A proline in a surface loop marks the binding site on 7-carboxy-7-deazaguanine synthase (QueE) from Hyperthermus butylicus, the target of an 88-residue helical minibinder. Every structure and binding verdict here comes from computation, and none from experiment.

Target sequence: MSRSARRKTSALNTVLRVVEVFASIQGEGPFTGTYSVFVRLAGCNLRCPFCDTRYAWSLEAGKPLGVEELVEEIARYEPSLVVITGGEPLLQRHPLNSLVEGLESLGLRVQLETNGILPAPARDEQLWRVYHVVSPKDVPVRVPGAKLHPSWVDYARATGRAWFKFLVANEQHVREVAEYVAKLGIPRSRVYIMPLTPEKLDMKELLELHSRIASLAVKWRLNFSPRLHLLVQLP

Starting binder: SDEFKKRFEEVVRKMEELIRRYEETGDEKYLEEALRLAEEAVRLARESGDPELIDEALNLLAIVLFLLGRFEEADRVLEEAMKIWEEH

Predicted structure:
């Protein structure tokens, strides 16, 4: 066995495969409305039929960037939030921890988006201290192999730094989400339901969908997540 | 049978522990052993005939292949899992 990825990281040549870096508004979840820099990492361990970022599925879609260079690029945007997304960012866990360390040393607030199949952060990881929005893909649409790792519920309880976000199209989906989170012991205060937007919708249709899902959120006493960036036509 | 599922779960548990040790140490030998277990999990799942177990095993195999840097293999495995999903 050659020198491990840990040795390469400690040699200060830590590299992430990055699809894109851009400024926008966080349109989803608990930080909706925040001026953000998005860092989309390459590679995903799922092939969801409703994925709107299919271009990030292959790790080969990412350009190799050094962590220090990436931190400097992100800092120039002066973000209120750094959103790490992808693909599935936890496939690049080791260099991702280095990125988080760099961003935190500059006082930048970080949120990770994950499908939750890989385990939640351990206490000694830099990722332990950042916020996580976990989007399980085994409910209401059952994507094969998309089993939420149970450590995410434990992590959410221990830290208060994780929320769970579900794409829903109708009340039956909301019922399935409610049953799922109750079974797992996820408190309603940590649960968001968000409109499943499977194709291009005109603005009227998009607003009507948001209204229907928001009304269901109220009825079922769950948090509502918009897709605000779609409503205001931002990336 | 129940014995296939019980053995499958045991193999998956061992594989997850090896992935955790890789994450803690950076030592790729843990991933190489995890790959062997992921392949065994796929074999067990196929013998069971349960499409949900097959899809779960393929996803786990793809994760290990991604961590090993074997991206084309991981992509093919995930495409197979998607085909099974679309048929069901």
């Amino acid at each position: 066995m050659s020198r491990s990825a840990r040795r390469k990281t400690s040699a200060l040549n830590t590299v992430l495969r990055v699809v894109e870096v851009f400024a926008s508004i966080q349109g989803e979840g608990p930080f909706t409305g925040t001026y953000s820099v998005f860092v989309r990492l390459a590679g995903c361990n799922l092939r969801c039929p409703f994925c709107d970022t299919r271009y990030a599925w292959s790790l080969e879609a990412g350009k190799p960037l050094g962590v220090e260079e990436l931190v400097e690029e992100i800092a120039r945007y002066e973000p209120s939030l750094v959103v790490i997304t992808g693909g599935e960012p936890l496939l690049q866990r080791h260099p991702l921890n280095s990125l988080v360390e760099g961003l935190e040393s500059l006082g930048l607030r970080v949120q990770l988006e994950t499908n939750g199949i890989l385990p939640a952060p351990a206490r000694d990881e830099q990722l332990w201290r950042v916020y996580h929005v976990v989007s399980p893909k085994d409910v209401p649409v059952r994507v094969p192999g998309a089993k939420l790792h149970p450590s995410w519920v434990d992590y959410a309880r221990a830290t208060g730094r994780a929320w769970f976000k579900f794409l829903v199209a109708n009340e039956q989906h909301v019922r399935e989400v409610a049953e799922y989170v109750a079974k797992l012991g996820i408190p309603r205060s940590r649960v968001y339901i968000m409109p499943l937007t499977p194709e291009k919708l005109d603005m009227k249709e998009l607003l009507e969908l948001h209204s229907r899902i928001a009304s269901l959120a109220v009825k079922w006493r769950l948090n509502f997540s918009p897709r605000l960036h779609l409503l205001v036509q931002l990336p | 049978s129940d014995e296939f599922k019980k053995r499958f779960e045991e193999v998956v548990r061992k594989m997850e522990e090896l992935i955790r040790r890789y994450e803690e140490t950076g030592d790729e030998k843990y991933l190489e052993e995890a790959l062997r277990l992921a392949e065994e999990a796929v074999r067990l799942a196929r013998e069971s005939g349960d499409p949900e177990l097959i899809d779960e095993a393929l996803n786990l195999l793809a994760i290990v292949l991604f961590l090993l840097g074997r991206f084309e293999e991981a992509d093919r495995v995930l495409e197979e899992a998607m085909k099974i999903w679309e048929e069901h």

In the starting model, binder helices 3 and 4 lie against that proline, target Pro144, and reach across target Asn45, Arg47 and Leu59. All substitutions are in the binder, and each candidate is built from the best design so far, which changes only when a candidate beats it.

Binder Asp55 rests against target Pro144, and binder Leu67 grazes target Leu91. Does p.Asp55Ser with p.Leu67Tyr improve or worsen predicted binding?

It worsens it. The model cannot place this binder reliably, so no contacts explain the loss. Tyrosine may be too bulky at position 67, but neither substitution is tested alone.

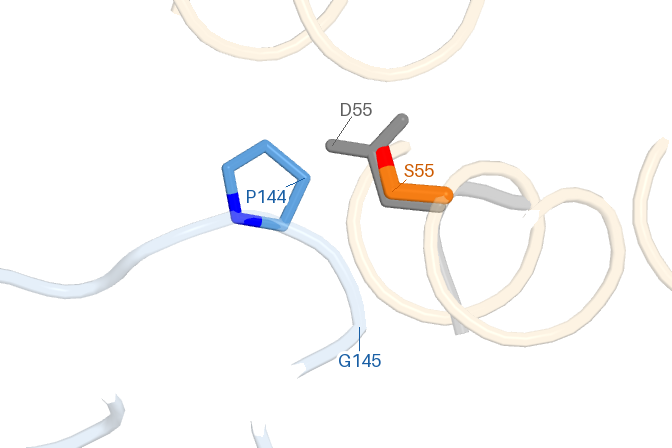
The p.Asp55Ser site, with the old side chain gray, the new one orange, and target Pro144 and Gly145 blue. Dashes in these pictures mark polar contacts in a single prediction; the text counts only contacts that most of the models share.

Binder Phe71, on helix 4, touches target Leu59. Is a candidate pairing p.Phe71Trp with p.Asp55Ser, beside target Pro144, predicted to bind worse than the start?

No, it is better, and both substitutions carry forward. Each new side chain keeps its predecessor's partner, but the binder shifts: its Asn59 gains a hydrogen bond to the backbone of target Pro144, and its Ile63 leaves target Leu118. A small, uncharged serine may suit the proline loop, though the credit cannot be divided.

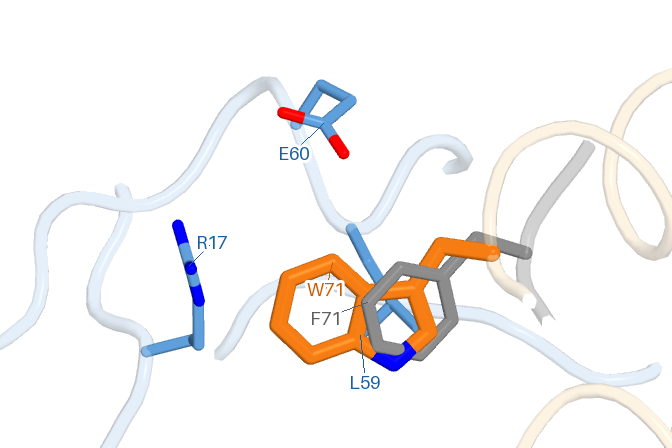
The p.Phe71Trp site, with target Arg17, Leu59 and Glu60.

Binder Asn59 now bonds to the backbone of target Pro144, while binder Trp71 meets target Leu59. True or false: p.Asn59Leu with p.Trp71Phe is predicted to outperform the best design so far?

False, it underperforms badly and has no dependable placement. Leucine's side chain cannot form the hydrogen bond that asparagine supplies, which is a plausible cause.

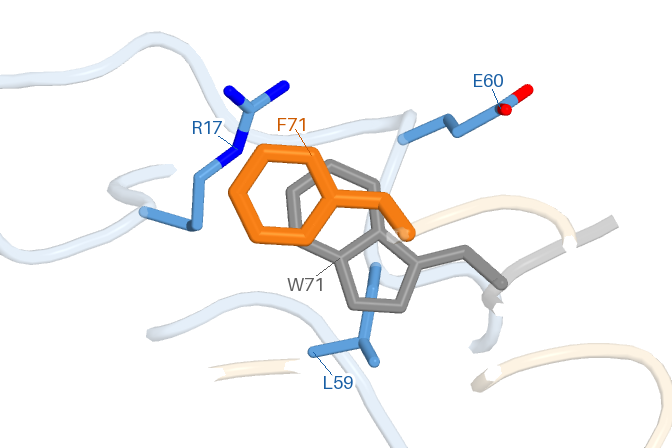
The p.Trp71Phe site, with target Arg17, Leu59 and Glu60.

Binder Leu68 has no steady partner, unlike binder Trp71 on target Leu59. Can you tell whether p.Leu68Lys with p.Trp71Phe improves or worsens predicted binding?

Neither; it looks neutral and is not kept. Binder Lys68 also finds no partner, while Phe71 touches target Leu59 and Glu60. As the binder shifts, its Asn59 trades the backbone of target Pro144 for that of Asn45. Gains and losses across the interface may cancel.

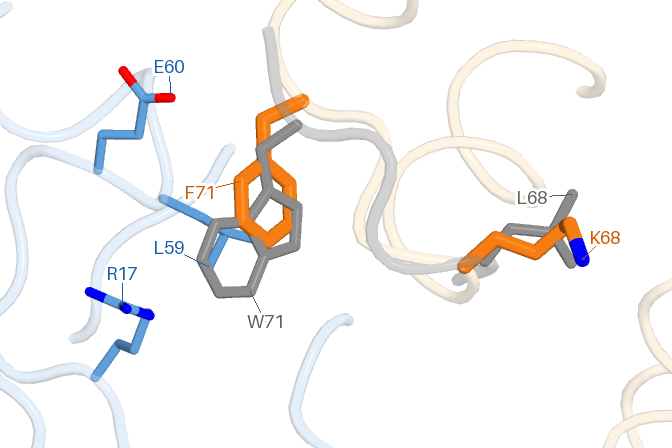
The p.Trp71Phe and p.Leu68Lys sites, with target Arg17, Leu59 and Glu60.

Binder Arg20, on helix 1, makes no lasting contact. Is p.Arg20Tyr, together with p.Trp71Phe beside target Leu59, expected to bind worse than the best design so far?

Yes, far worse, with no reliable binding arrangement. Since the previous candidate tolerates p.Trp71Phe, suspicion falls on the tyrosine, although the contacts offer no explanation.

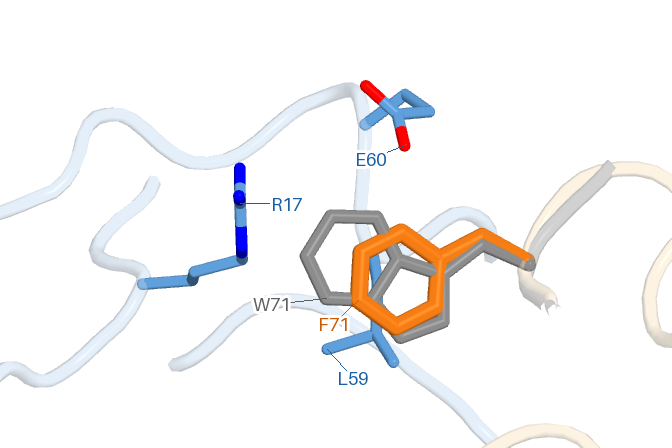
Target Arg17, Leu59 and Glu60 around p.Trp71Phe.

Binder Met82 lies against target Arg47 and Trp57, and binder Trp71 against target Leu59. True or false: p.Trp71Phe with p.Met82Tyr would come out ahead in predicted binding?

False, it falls slightly behind. Binder Phe71 keeps target Leu59, but Tyr82 retains only target Arg47. The binder moves, and its Asn59 loses the bond to target Pro144. Flexible methionine may fit this surface a little better than a rigid ring.

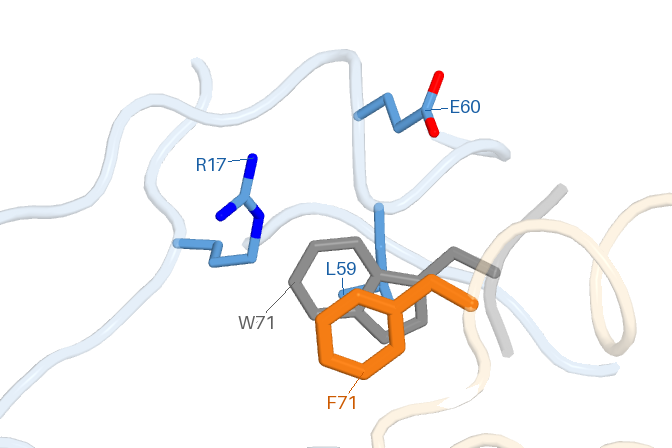
The p.Trp71Phe substitution beside target Arg17, Leu59 and Glu60.

Binder Ala62 and Leu65 have no steady target contacts. Do p.Ala62Gly and p.Leu65Tyr, combined with p.Trp71Phe at target Leu59, improve or worsen predicted binding?

They worsen it greatly, and the model finds no trustworthy placement. Glycine tends to destabilize helices, and tyrosine could disturb the binder's own packing, so the damage may lie within helix 3.

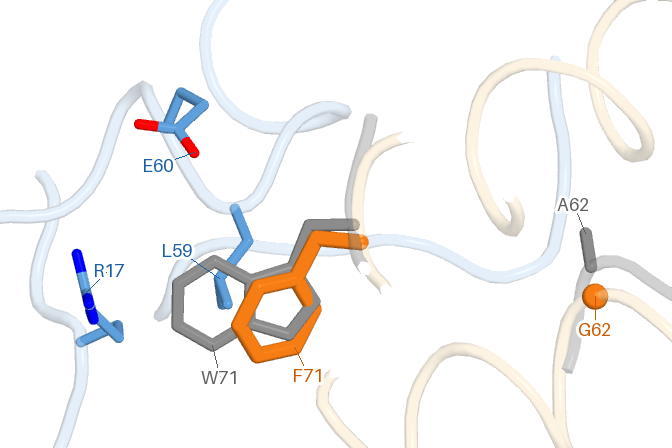
The p.Trp71Phe and p.Ala62Gly sites, with target Arg17, Leu59 and Glu60.

Binder Trp85 spreads over target Pro49, Val143 and Pro144, while binder Trp71 still meets target Leu59. Is p.Trp71Phe with p.Trp85Phe predicted to bind worse than the best design so far?

No, it is better, and both are kept. Binder Phe71 stays on target Leu59, and Phe85 touches only target Pro144. In the shifted complex, binder Asn59 bonds to the backbone of target Asn45 instead of Pro144, and binder Ile63 regains target Leu118. The smaller rings may let helix 3 settle more favorably.

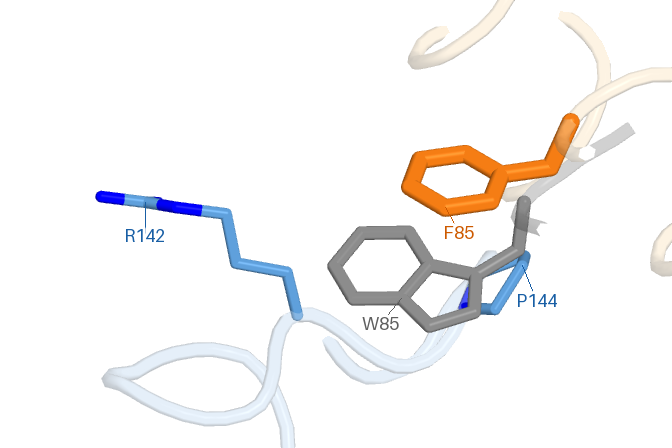
The p.Trp85Phe site near target Arg142 and Pro144, with the earlier binder laid onto the new pose.

Binder Ile19 has no steady partner, binder Glu23 leans on target Arg93, and binder Phe85 on target Pro144. True or false: p.Ile19Ala, p.Glu23Leu and p.Phe85Trp together would raise predicted binding?

False, they lower it sharply, leaving no credible complex to inspect. Earlier designs dock well with Trp85, so the helix 1 substitutions are the likelier cause, perhaps through lost internal packing or lost charge near target Arg93.

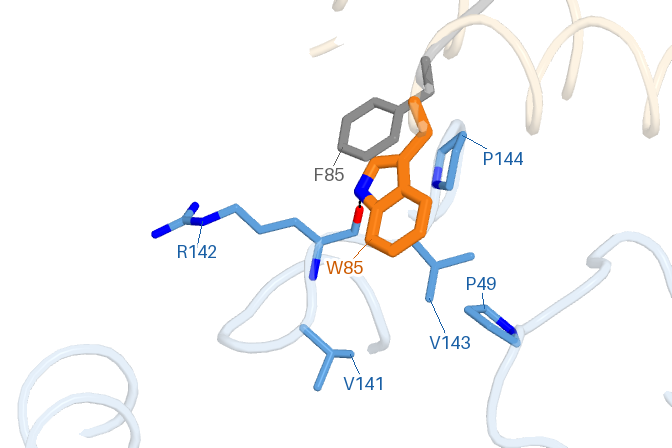
The p.Phe85Trp site, with target Pro49 and Val141 through Pro144.

Binder Phe71 sits against target Leu59. Does p.Phe71Trp alone improve or worsen predicted binding?

It worsens it. Tryptophan touches both target Leu59 and Glu60, but binder Asn59 loses its bond to target Asn45, and binder Met82 leaves target Pro49 and Pro144. The larger ring seems to disturb distant contacts in this background. This also hints that serine drove the earlier gain from p.Asp55Ser with p.Phe71Trp.

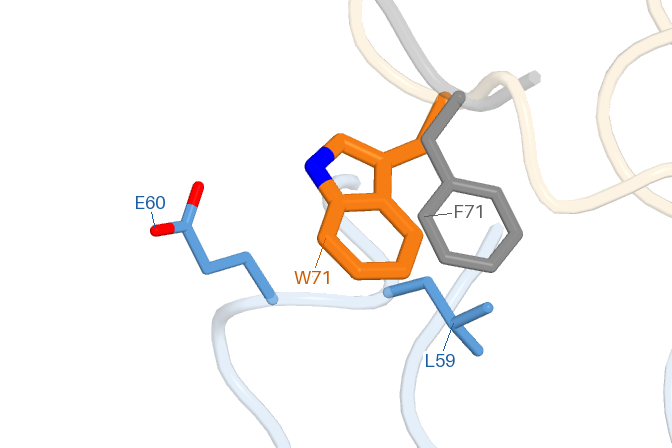
The p.Phe71Trp site, with target Leu59 and Glu60.

Binder Asp75 forms a salt bridge with target Arg47, and binder Phe85 meets target Pro144. Is p.Asp75Glu with p.Phe85Trp expected to bind worse than the best design so far?

Yes, it is worse. Glutamate keeps the bridge, and tryptophan adds target Pro49, Val143 and a hydrogen bond to the backbone of target Arg142, although binder Met82 loses target Pro49. These contacts do not readily explain the decline.

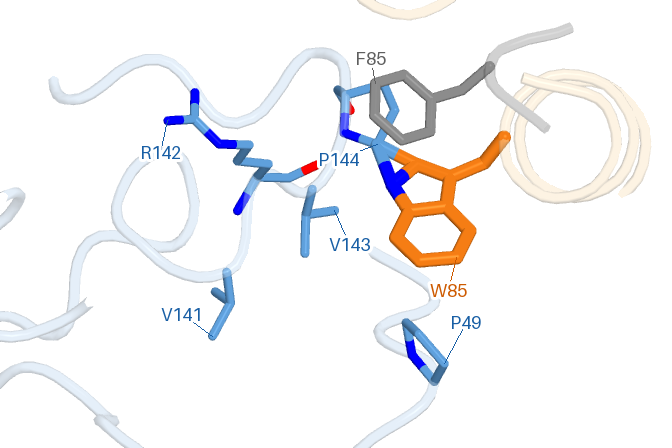
Target Pro49 and Val141 through Pro144 around p.Phe85Trp.

Binder Glu24 makes a backbone hydrogen bond with target Arg6, and binder Phe66 presses on target Cys44 and Leu91. True or false: p.Glu24Arg with p.Phe66Leu is predicted to outperform the best design so far?

True, and both carry forward. Binder Arg24 forms a salt bridge with target Asp124, while Leu66 fits against target Asn45 and Leu91. The new charge pair, the smaller hydrophobic side chain, or both could be responsible.

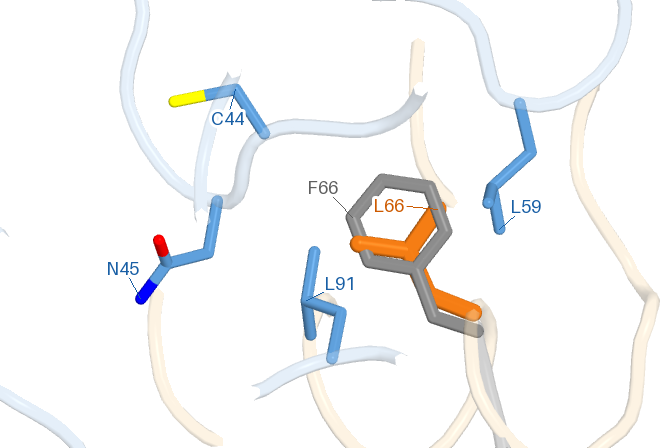
The p.Phe66Leu site, with target Cys44, Asn45, Leu59 and Leu91.

Binder Glu16 hydrogen-bonds to target His149, Phe71 touches target Leu59 and Glu60, and Phe85 touches target Pro144. Do p.Glu16Leu, p.Phe71Trp and p.Phe85Tyr improve or worsen predicted binding?

Neither; the result is about level, and none is kept. Binder Trp71 adds target Arg17, and Tyr85 spreads along the proline loop, bonding to the backbone of target Val141. However, binder Leu16 has no partner, and the shifted binder loses its Arg24 salt bridge and its Asn59 bond to target Asn45. Extra packing may just offset the lost polar contacts.

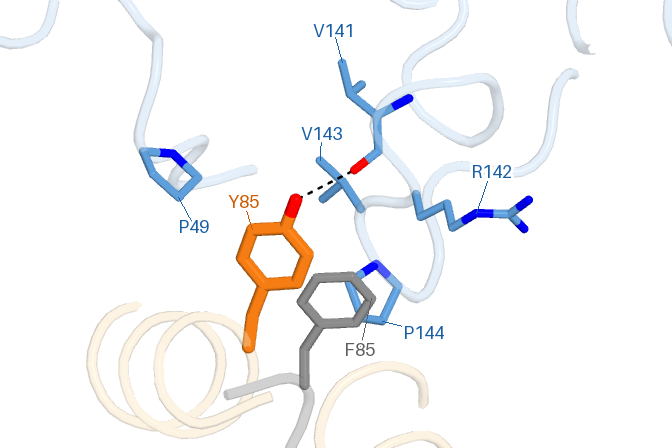
The p.Phe85Tyr site, with target Pro49 and Val141 through Pro144.

Binder Arg24 pairs with target Asp124, Leu66 meets target Asn45 and Leu91, and Phe85 meets target Pro144. Is a candidate with p.Arg24Glu, p.Leu66Phe and p.Phe85Tyr predicted to bind worse?

Yes, it is worse. Binder Glu24 has no steady partner, Phe66 touches target Leu59 and Leu91, and Tyr85 adds a bond to the backbone of target Arg142. Undoing a favorable pair of substitutions probably costs more than tyrosine can repay.

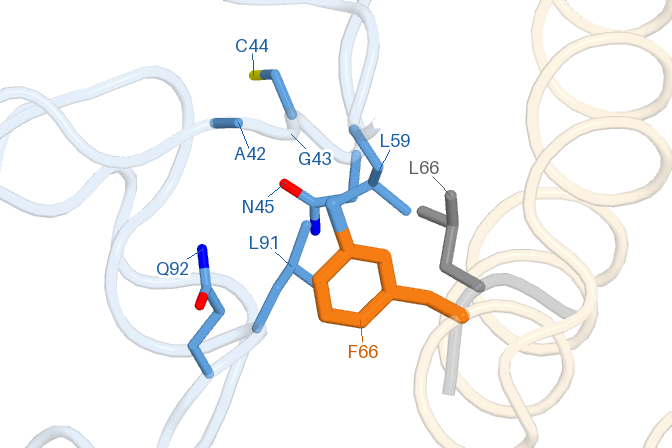
The p.Leu66Phe site, with target residues including Cys44, Asn45, Leu59 and Leu91.

Binder Met82 contacts target Arg47 and Pro144, sharing the proline with binder Phe85. True or false: p.Met82Trp with p.Phe85Tyr would beat the best design so far in predicted binding?

False, it underperforms. Binder Trp82 adds target Pro49, Val143 and a bond to the backbone of target Arg47, while Tyr85 adds target Arg142. No lost contact explains the result; two larger rings on neighboring helical turns may crowd each other.

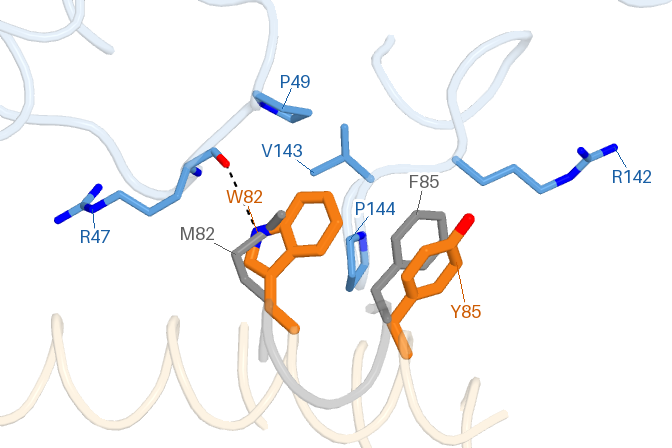
The p.Met82Trp and p.Phe85Tyr sites, with target Arg47, Pro49 and Arg142 through Pro144.

Binder Arg24 bridges to target Asp124, while binder Ala81 only brushes target Pro144. Does p.Arg24Gln with p.Ala81Glu improve or worsen predicted binding?

It improves it, and both are kept. Binder Gln24 has no steady contact, but Glu81 lies along target Pro144 and Gly145, bonding to the glycine's backbone. Binder Asn59 also gains a further hydrogen bond to target Asn45. The longer reach at position 81 is the likelier source of the gain, though it is not isolated.

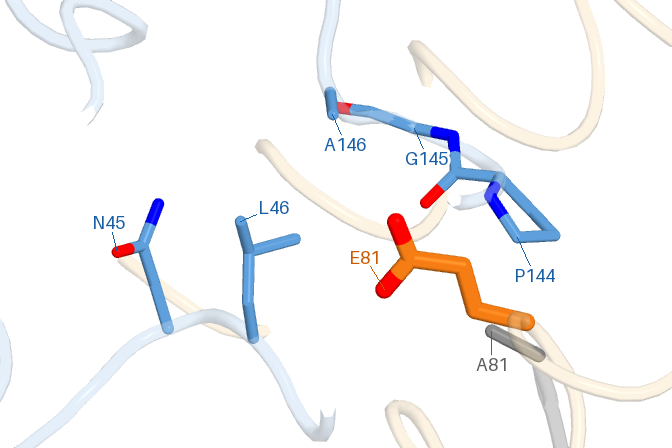
The p.Ala81Glu site, with target Asn45, Leu46 and Pro144 through Ala146.

That candidate is the best overall and is predicted to bind far better than the start, with a confidently modelled interface. Its net substitutions are p.Glu24Gln, p.Asp55Ser, p.Phe66Leu, p.Ala81Glu and p.Trp85Phe.

Final binder: SDEFKKRFEEVVRKMEELIRRYEQTGDEKYLEEALRLAEEAVRLARESGDPELISEALNLLAIVLLLLGRFEEADRVLEEEMKIFEEH

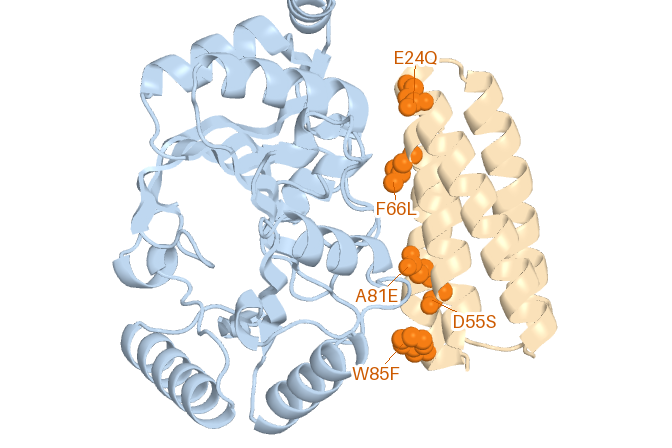
The whole final complex, with the target pale blue, the binder pale orange, and side chains that differ from the start as orange spheres.

The predictions favor a binder that offers hydrogen bonds to the target's loop backbones: binder Asn59 to target Asn45, and binder Ser55 and Glu81 to target Gly145. Around these they favor hydrophobic side chains of moderate size. Binder Ile63 and Leu66 cover target Asn45 and Leu91, binder Phe71 covers target Leu59, binder Leu78 and Met82 line target Arg47, and binder Phe85 rests on target Pro144. Acidic residues complete the modelled interface, with binder Asp75, Glu56, Glu23 and Glu16 meeting target Arg47, Lys147, Arg93 and His149, respectively. A salt bridge from binder position 24 appears dispensable.

The predictions generally do not reward larger rings at binder positions 71, 82 and 85, even when these add contacts. The steepest losses accompany leucine at position 59 or changes to binder Ile19, Arg20, Glu23, Ala62 and Leu65, most of which have no steady target partner. Those substitutions all come in combinations, so individual blame is uncertain, but the results favor preserving both the central asparagine and the helices that present the interface.